Q: The target is an FHA domain-containing protein from a Verrucomicrobiae bacterium: MALLIYKDTGGRYFDFIVPSKPFTIGRSTMADVSIPDDERMSRVHCEIRREGGHYYIRDLDSKNGTWVNQERIKKSQIKFGDKIKVGHTILAFDS

The starting design is an 88-residue minibinder: MSLEEVIRKVFRETGQRYELRKEGDTYVVRAPLFIRYVRWNPEDPDSLVASFERPGNLTPEQRELRIRLRDFIVRRIVEELGANYDLD

Backbone model:
Amino acid sequence: MALLIYKDTGGRYFDFIVPSKPFTIGRSTMADVSIPDDERMSRVHCEIRREGGHYYIRDLDSKNGTWVNQERIKKSQIKFGDKIKVGHTILAFDS
Amino acid sequence: MSLEEVIRKVFRETGQRYELRKEGDTYVVRAPLFIRYVRWNPEDPDSLVASFERPGNLTPEQRELRIRLRDFIVRRIVEELGANYDLD
Repeated sequence: MALLIYKDTGGRYFDFIVPSKPFTIGRSTMADVSIPDDERMSRVHCEIRREGGHYYIRDLDSKNGTWVNQERIKKSQIKFGDKIKVGHTILAFDS
Repeated sequence: MSLEEVIRKVFRETGQRYELRKEGDTYVVRAPLFIRYVRWNPEDPDSLVASFERPGNLTPEQRELRIRLRDFIVRRIVEELGANYDLD
């Protein structure tokens, strides 16, 4: 079972259960992973999807970029153990 | 069975006390080991998303129990709804 594990700006920990469908991360309440208090995160910041048994992350023209293991990306494959940074938030991609 | 009925059924199976509220399209469940957020549109069976807030100050034993309960709850809800999740 794939998870995104992250701490919001208030220090609360969350386990987001990764669906098989594409999903979004952003500051907007309409994003699937929503972190409204992260002022450096774009409203709809990035998208994660599963294709062919692999996970991919895509930056959605965010203001401050999407970072995987400290490297800025536009689109990248991700693997369990990778760290994703958007705004101030770090999300661990884990199983 | 409706999402609310599934949530109540599955949480009852855990034996935990819980409170359930609907906030718009989101079900919020408060329970001692976590707060759960579930969104689902019945006209889109793939719309299910779930996240679990971890309470602070859990002992190592409570953290392990939380993980087992989380995984049980997710699996049971996905099974009851036929939702499109890869749980392996």

How does it sit?

A: Its fourth strand pairs with the target's, joining the backbones of binder Ala50, Phe52 and Arg54 to target Ile17, Asp15 and Tyr13. Its second helix covers target Met1, Leu3, Asp15 and Ile17, and its tail reaches target Ser20 and Arg50. Every structure and outcome here is computed, not measured.

Q: Each round edits the reference, the best design so far. What does Glu53 to Arg do to predicted affinity?

A: Lowers it. Both side chains lie against target Arg12 and Phe14, but arginine puts two positive charges together, which probably costs binding.

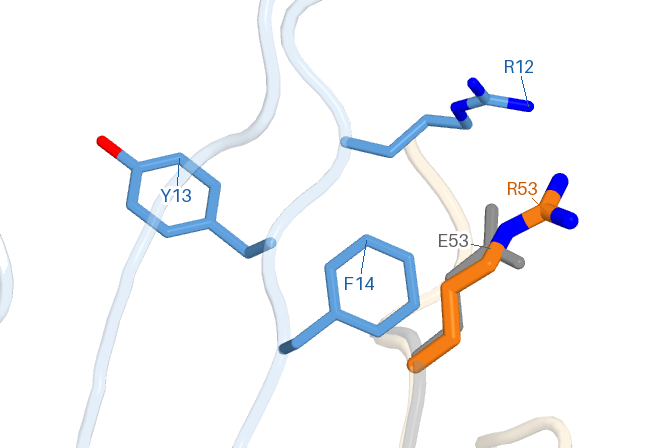
Glu53 to Arg beside target Arg12, Tyr13 and Phe14, with the old side chain gray, the new orange and target residues blue. Here and below, any dashes link polar atoms that lie close in one sampled model; the text goes by what most predictions agree on, which may be fewer bonds.

Q: Can a variant with Glu53 to Phe, Arg70 to Glu and Asn84 to Thr out-bind the reference?

A: No, it is predicted to fall far short, with no reliable placement on the target. Binder Arg70's salt bridge to target Asp15 is a plausible casualty, but the three edits can't be separated.

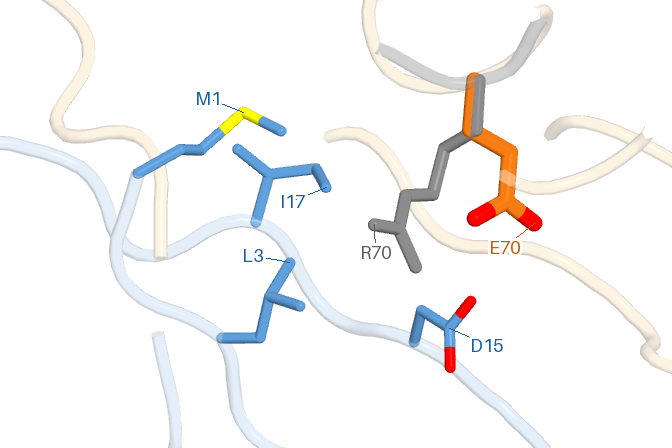
Arg70 to Glu near target Met1, Leu3, Asp15 and Ile17, with the variant overlaid on the reference pose.

Q: Would Phe52 to Trp be a gain or a loss?

A: A large predicted loss. The backbone bond to target Asp15 survives, but the side chain leaves target Ile17 for Asp15. The bigger ring may not fit where phenylalanine does.

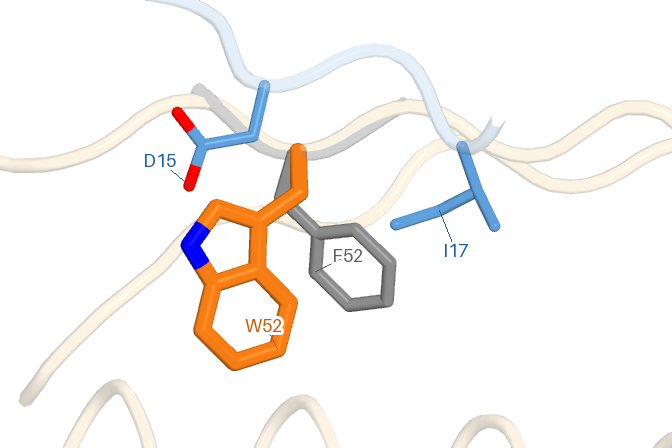
Phe52 to Trp beside target Asp15 and Ile17.

Q: Tell me if Glu53 to Met compromises binding.

A: Yes, in the model it does. Methionine still touches target Arg12 and Phe14 and brings no charge clash, which suggests that glutamate's negative charge is itself useful beside Arg12.

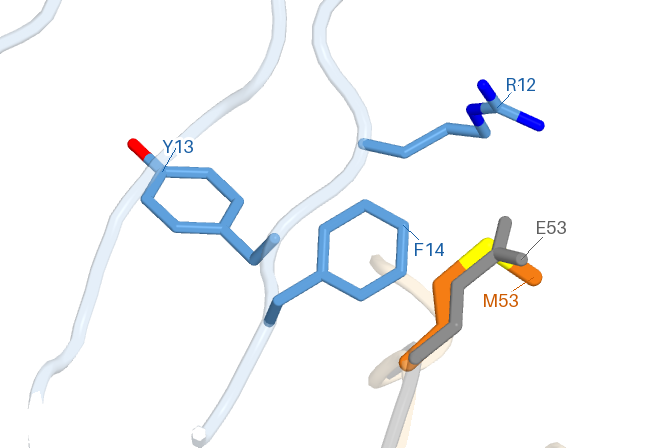
Glu53 to Met beside target Arg12, Tyr13 and Phe14.

Q: What do Leu48 to Tyr, Phe52 to Leu and Arg54 to Thr together do to affinity?

A: They lower it sharply in the prediction, leaving no dependable pose. Binder Leu48 has no steady target contact in the reference, whereas Phe52 and Arg54 rest on target Ile17 and Tyr13. Shortening both may undermine the paired strand, though no edit can be singled out.

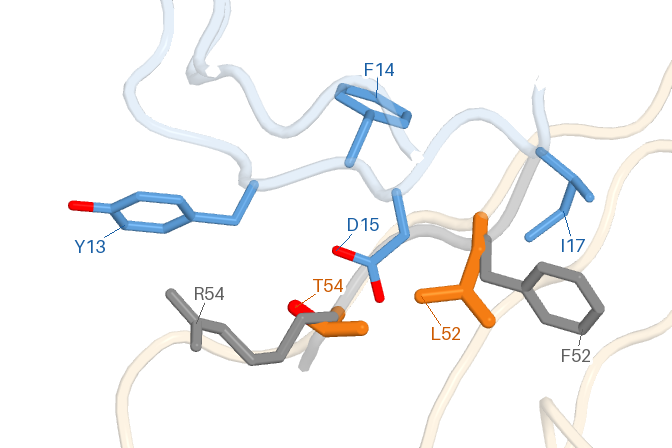
Phe52 to Leu and Arg54 to Thr near target Tyr13, Phe14, Asp15 and Ile17, with the variant overlaid on the reference pose.

Q: Can Phe52 to Ile, Glu53 to Asn and Asp88 to Ser together beat the reference?

A: No, predicted binding is far weaker. Binder positions 52 and 70 both lose touch with target Ile17, and position 53 gives up its charge beside target Arg12. Ser88 keeps the backbone bond to target Met1. Lost packing and lost charge may both contribute.

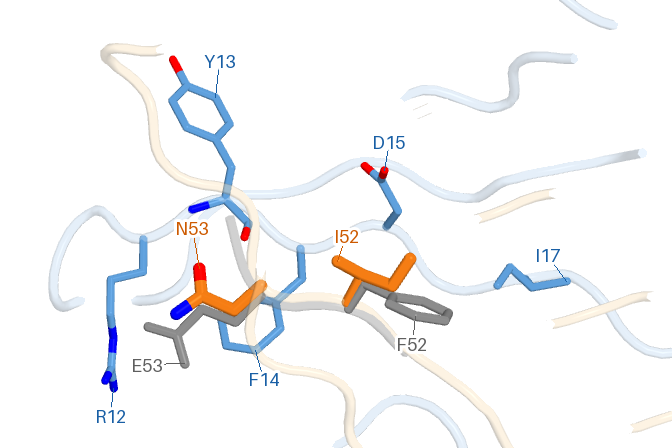
Phe52 to Ile and Glu53 to Asn near target Arg12, Tyr13, Phe14, Asp15 and Ile17.

Q: Is Ala50 to Ile a gain or a loss?

A: A predicted gain, and it becomes the reference. Alanine offers only backbone bonding to target Ile17; isoleucine keeps that and packs against it too, although binder Arg70 loses its contact there. A branched, hydrophobic side chain suits a strand and probably buries Ile17 better.

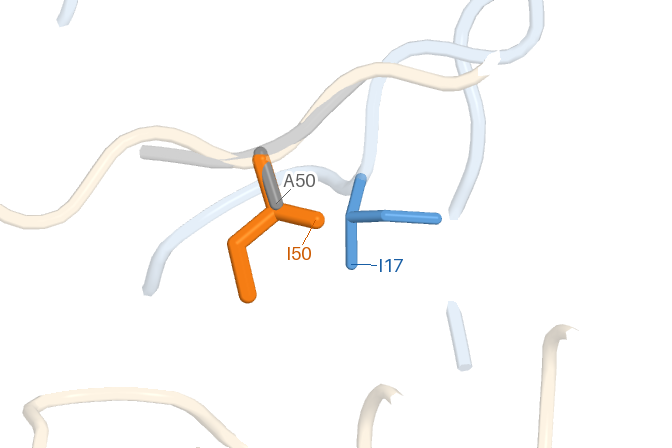
Ala50 to Ile beside target Ile17.

Q: Does Arg70 to Glu, on its own, compromise binding?

A: Yes, severely, by the prediction. Arginine lies against target Leu3 and Asp15 and forms a salt bridge with the latter. Glutamate loses all of that and sets one acid beside another, so repulsion likely adds to the damage.

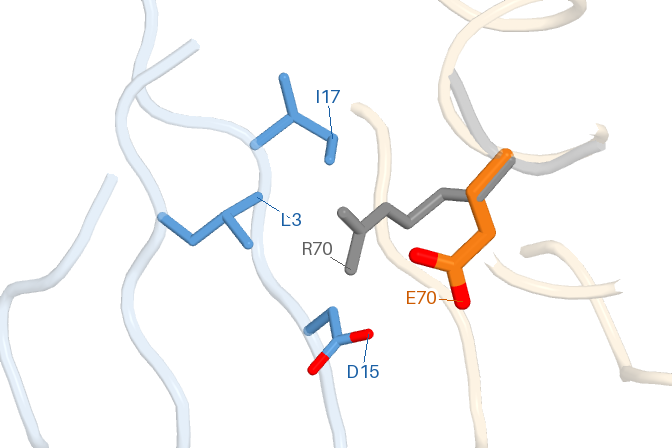
Arg70 to Glu near target Leu3, Asp15 and Ile17.

Q: Tell me what Phe11 to Met does to affinity.

A: It raises predicted affinity and is carried forward. Neither residue, in the binder's first helix, steadily touches the target. Binder Arg70 regains target Ile17, while links to target Asp32 and Lys21 drop away, so the contacts offer no clear explanation.

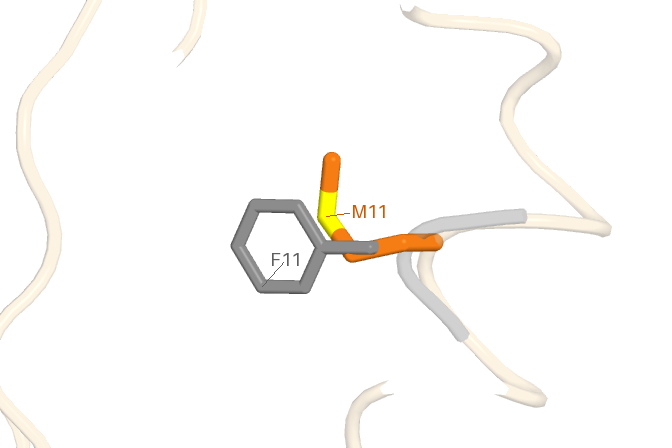
Phe11 to Met, with no target residue close enough to draw.

Q: Can a variant with Val6 to Ile, Glu64 to Arg and Tyr85 to His out-bind the reference?

A: No, it falls short in the model. Binder positions 6 and 64 make no steady target contact either way. Tyr85 rests on target Ile17, Val18 and Pro19, but histidine holds none of them, and the tail loses hydrogen bonds to target Ser20. The smaller, more polar ring is the likeliest cause, though it isn't tested alone.

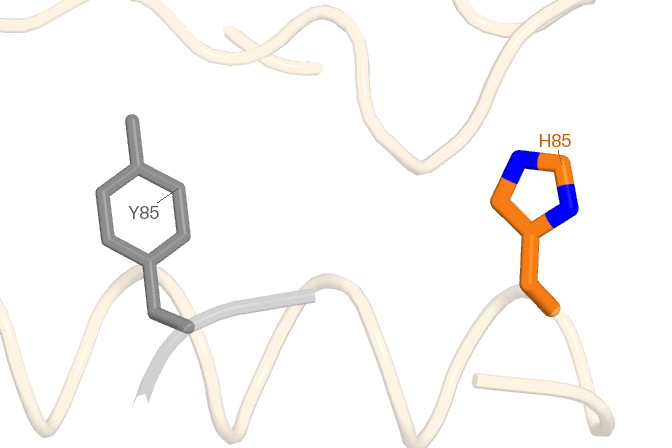
Tyr85 to His, with the old binder overlaid on the new pose and no target residue close enough to draw.

Q: Would Pro32 to Glu be a gain or a loss?

A: Neither; predicted binding is about the same, so the reference stands. This binder loop position has no lasting target contact with either residue.

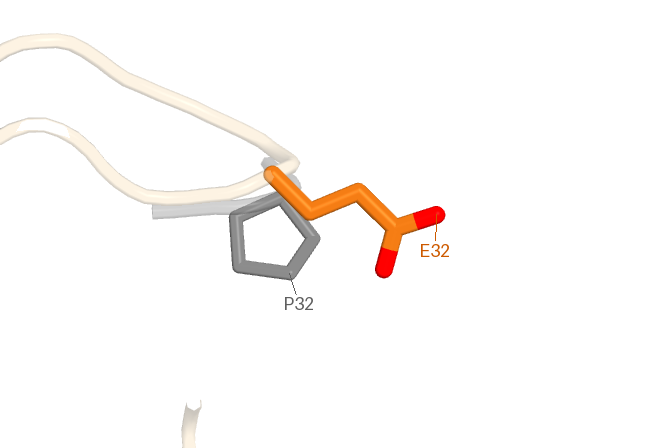
Pro32 to Glu, with no target residue close enough to draw.

Q: Tell me if Phe52 to Leu alone compromises binding.

A: Yes, it is predicted to. Leucine keeps both the backbone bond to target Asp15 and the contact with target Ile17, so the cause isn't evident. Since tryptophan also fares worse, phenylalanine's size and flat shape may simply fit best.

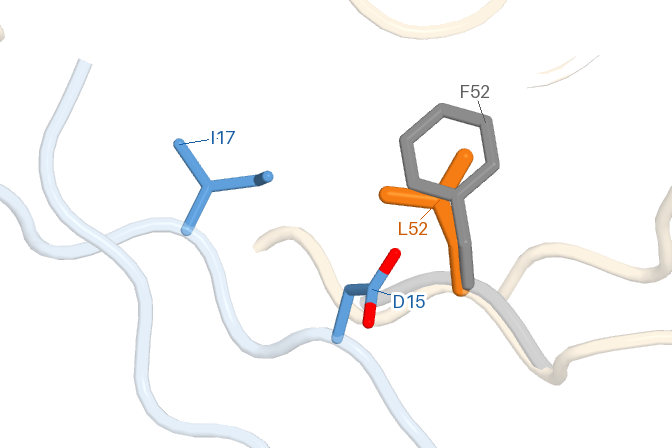
Phe52 to Leu beside target Asp15 and Ile17.

Q: What do Arg17 to Pro, Arg36 to Lys and Arg66 to Tyr do to affinity?

A: They raise it in the model, and all three join the reference. Only binder position 66, in the second helix, steadily touches the target, trading a salt bridge with target Asp15 for a hydrogen bond and packing there. Binder Arg39 also recovers its salt bridge to target Asp32. Tyrosine may suit a site already served by arginines, but the credit belongs to the trio.

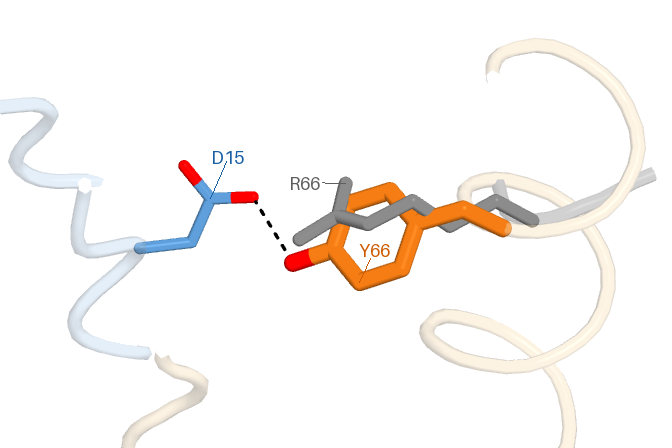
Arg66 to Tyr beside target Asp15.

Q: Can the Arg54 to Tyr variant out-bind this reference?

A: No, it is predicted to bind less well. Tyrosine keeps the contacts with target Tyr13, adds packing on Phe14 and Asp15, and hydrogen-bonds to Asp15. But arginine has a salt bridge to Asp15 in this reference, apparently worth more than those additions.

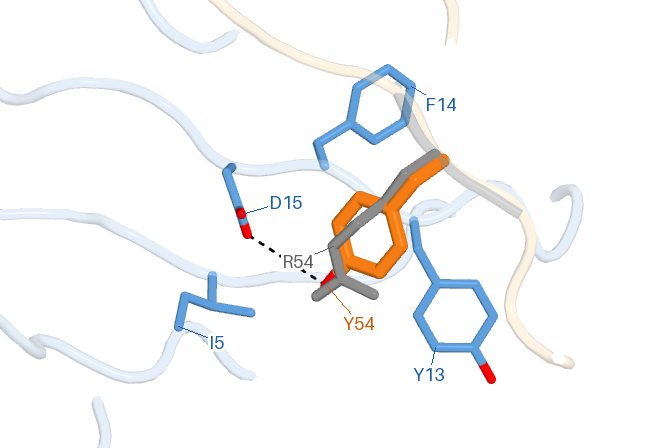
Arg54 to Tyr near target Ile5, Tyr13, Phe14 and Asp15.

Q: Is Asp71 to Thr a gain or a loss?

A: Neither one, as modelled, and it isn't kept. Both side chains lean on target Met1 from the binder's second helix, so the charge seems dispensable.

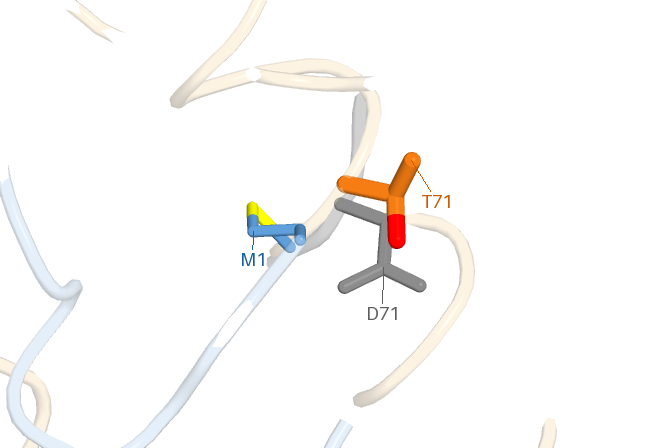
Asp71 to Thr beside target Met1.

Q: Does Asp88 to Tyr compromise binding?

A: No, predicted binding is about unchanged, and the reference stays. The binder's terminal residue only grazes target Met1 in either form.

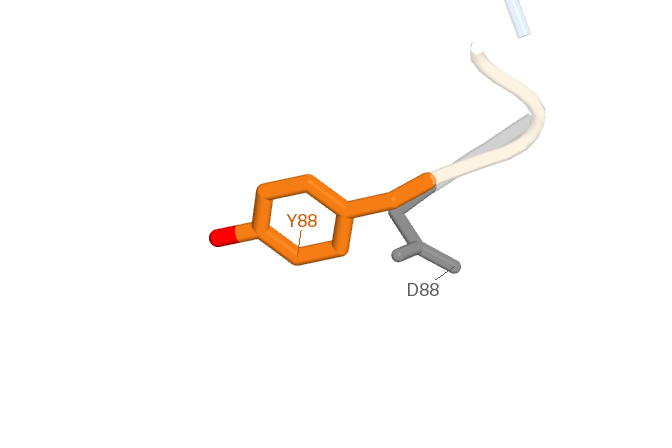
Asp88 to Tyr, with no target residue close enough to draw.

Q: Which design is best overall?

A: The one carrying Phe11 to Met, Arg17 to Pro, Arg36 to Lys, Ala50 to Ile and Arg66 to Tyr. It is predicted to bind far better than the start, with a confidently modelled interface: MSLEEVIRKVMRETGQPYELRKEGDTYVVRAPLFIKYVRWNPEDPDSLVISFERPGNLTPEQRELYIRLRDFIVRRIVEELGANYDLD

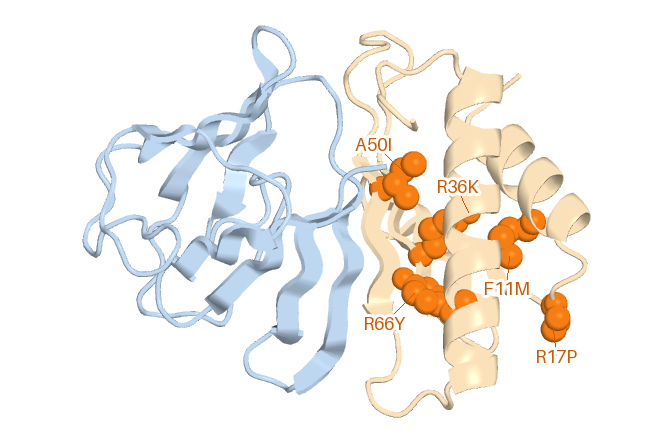
The final complex, with the target pale blue, the binder pale orange and side chains that differ from the start as orange spheres.

Q: What does this target want from a binder?

A: The predictions favor a strand paired along target Tyr13 to Ile17, with Ile17 enclosed by binder Ile50, Phe52, Val74 and Tyr85. They favor matched charges: binder Glu53 beside target Arg12, and binder Arg54 and Arg70 at target Asp15, where Tyr66 also fits. Binder positions 32, 71 and 88 tolerate the substitutions tried. The things to avoid are a larger or nonaromatic residue at 52, removing or reversing those charges, and probably a smaller, more polar ring at 85.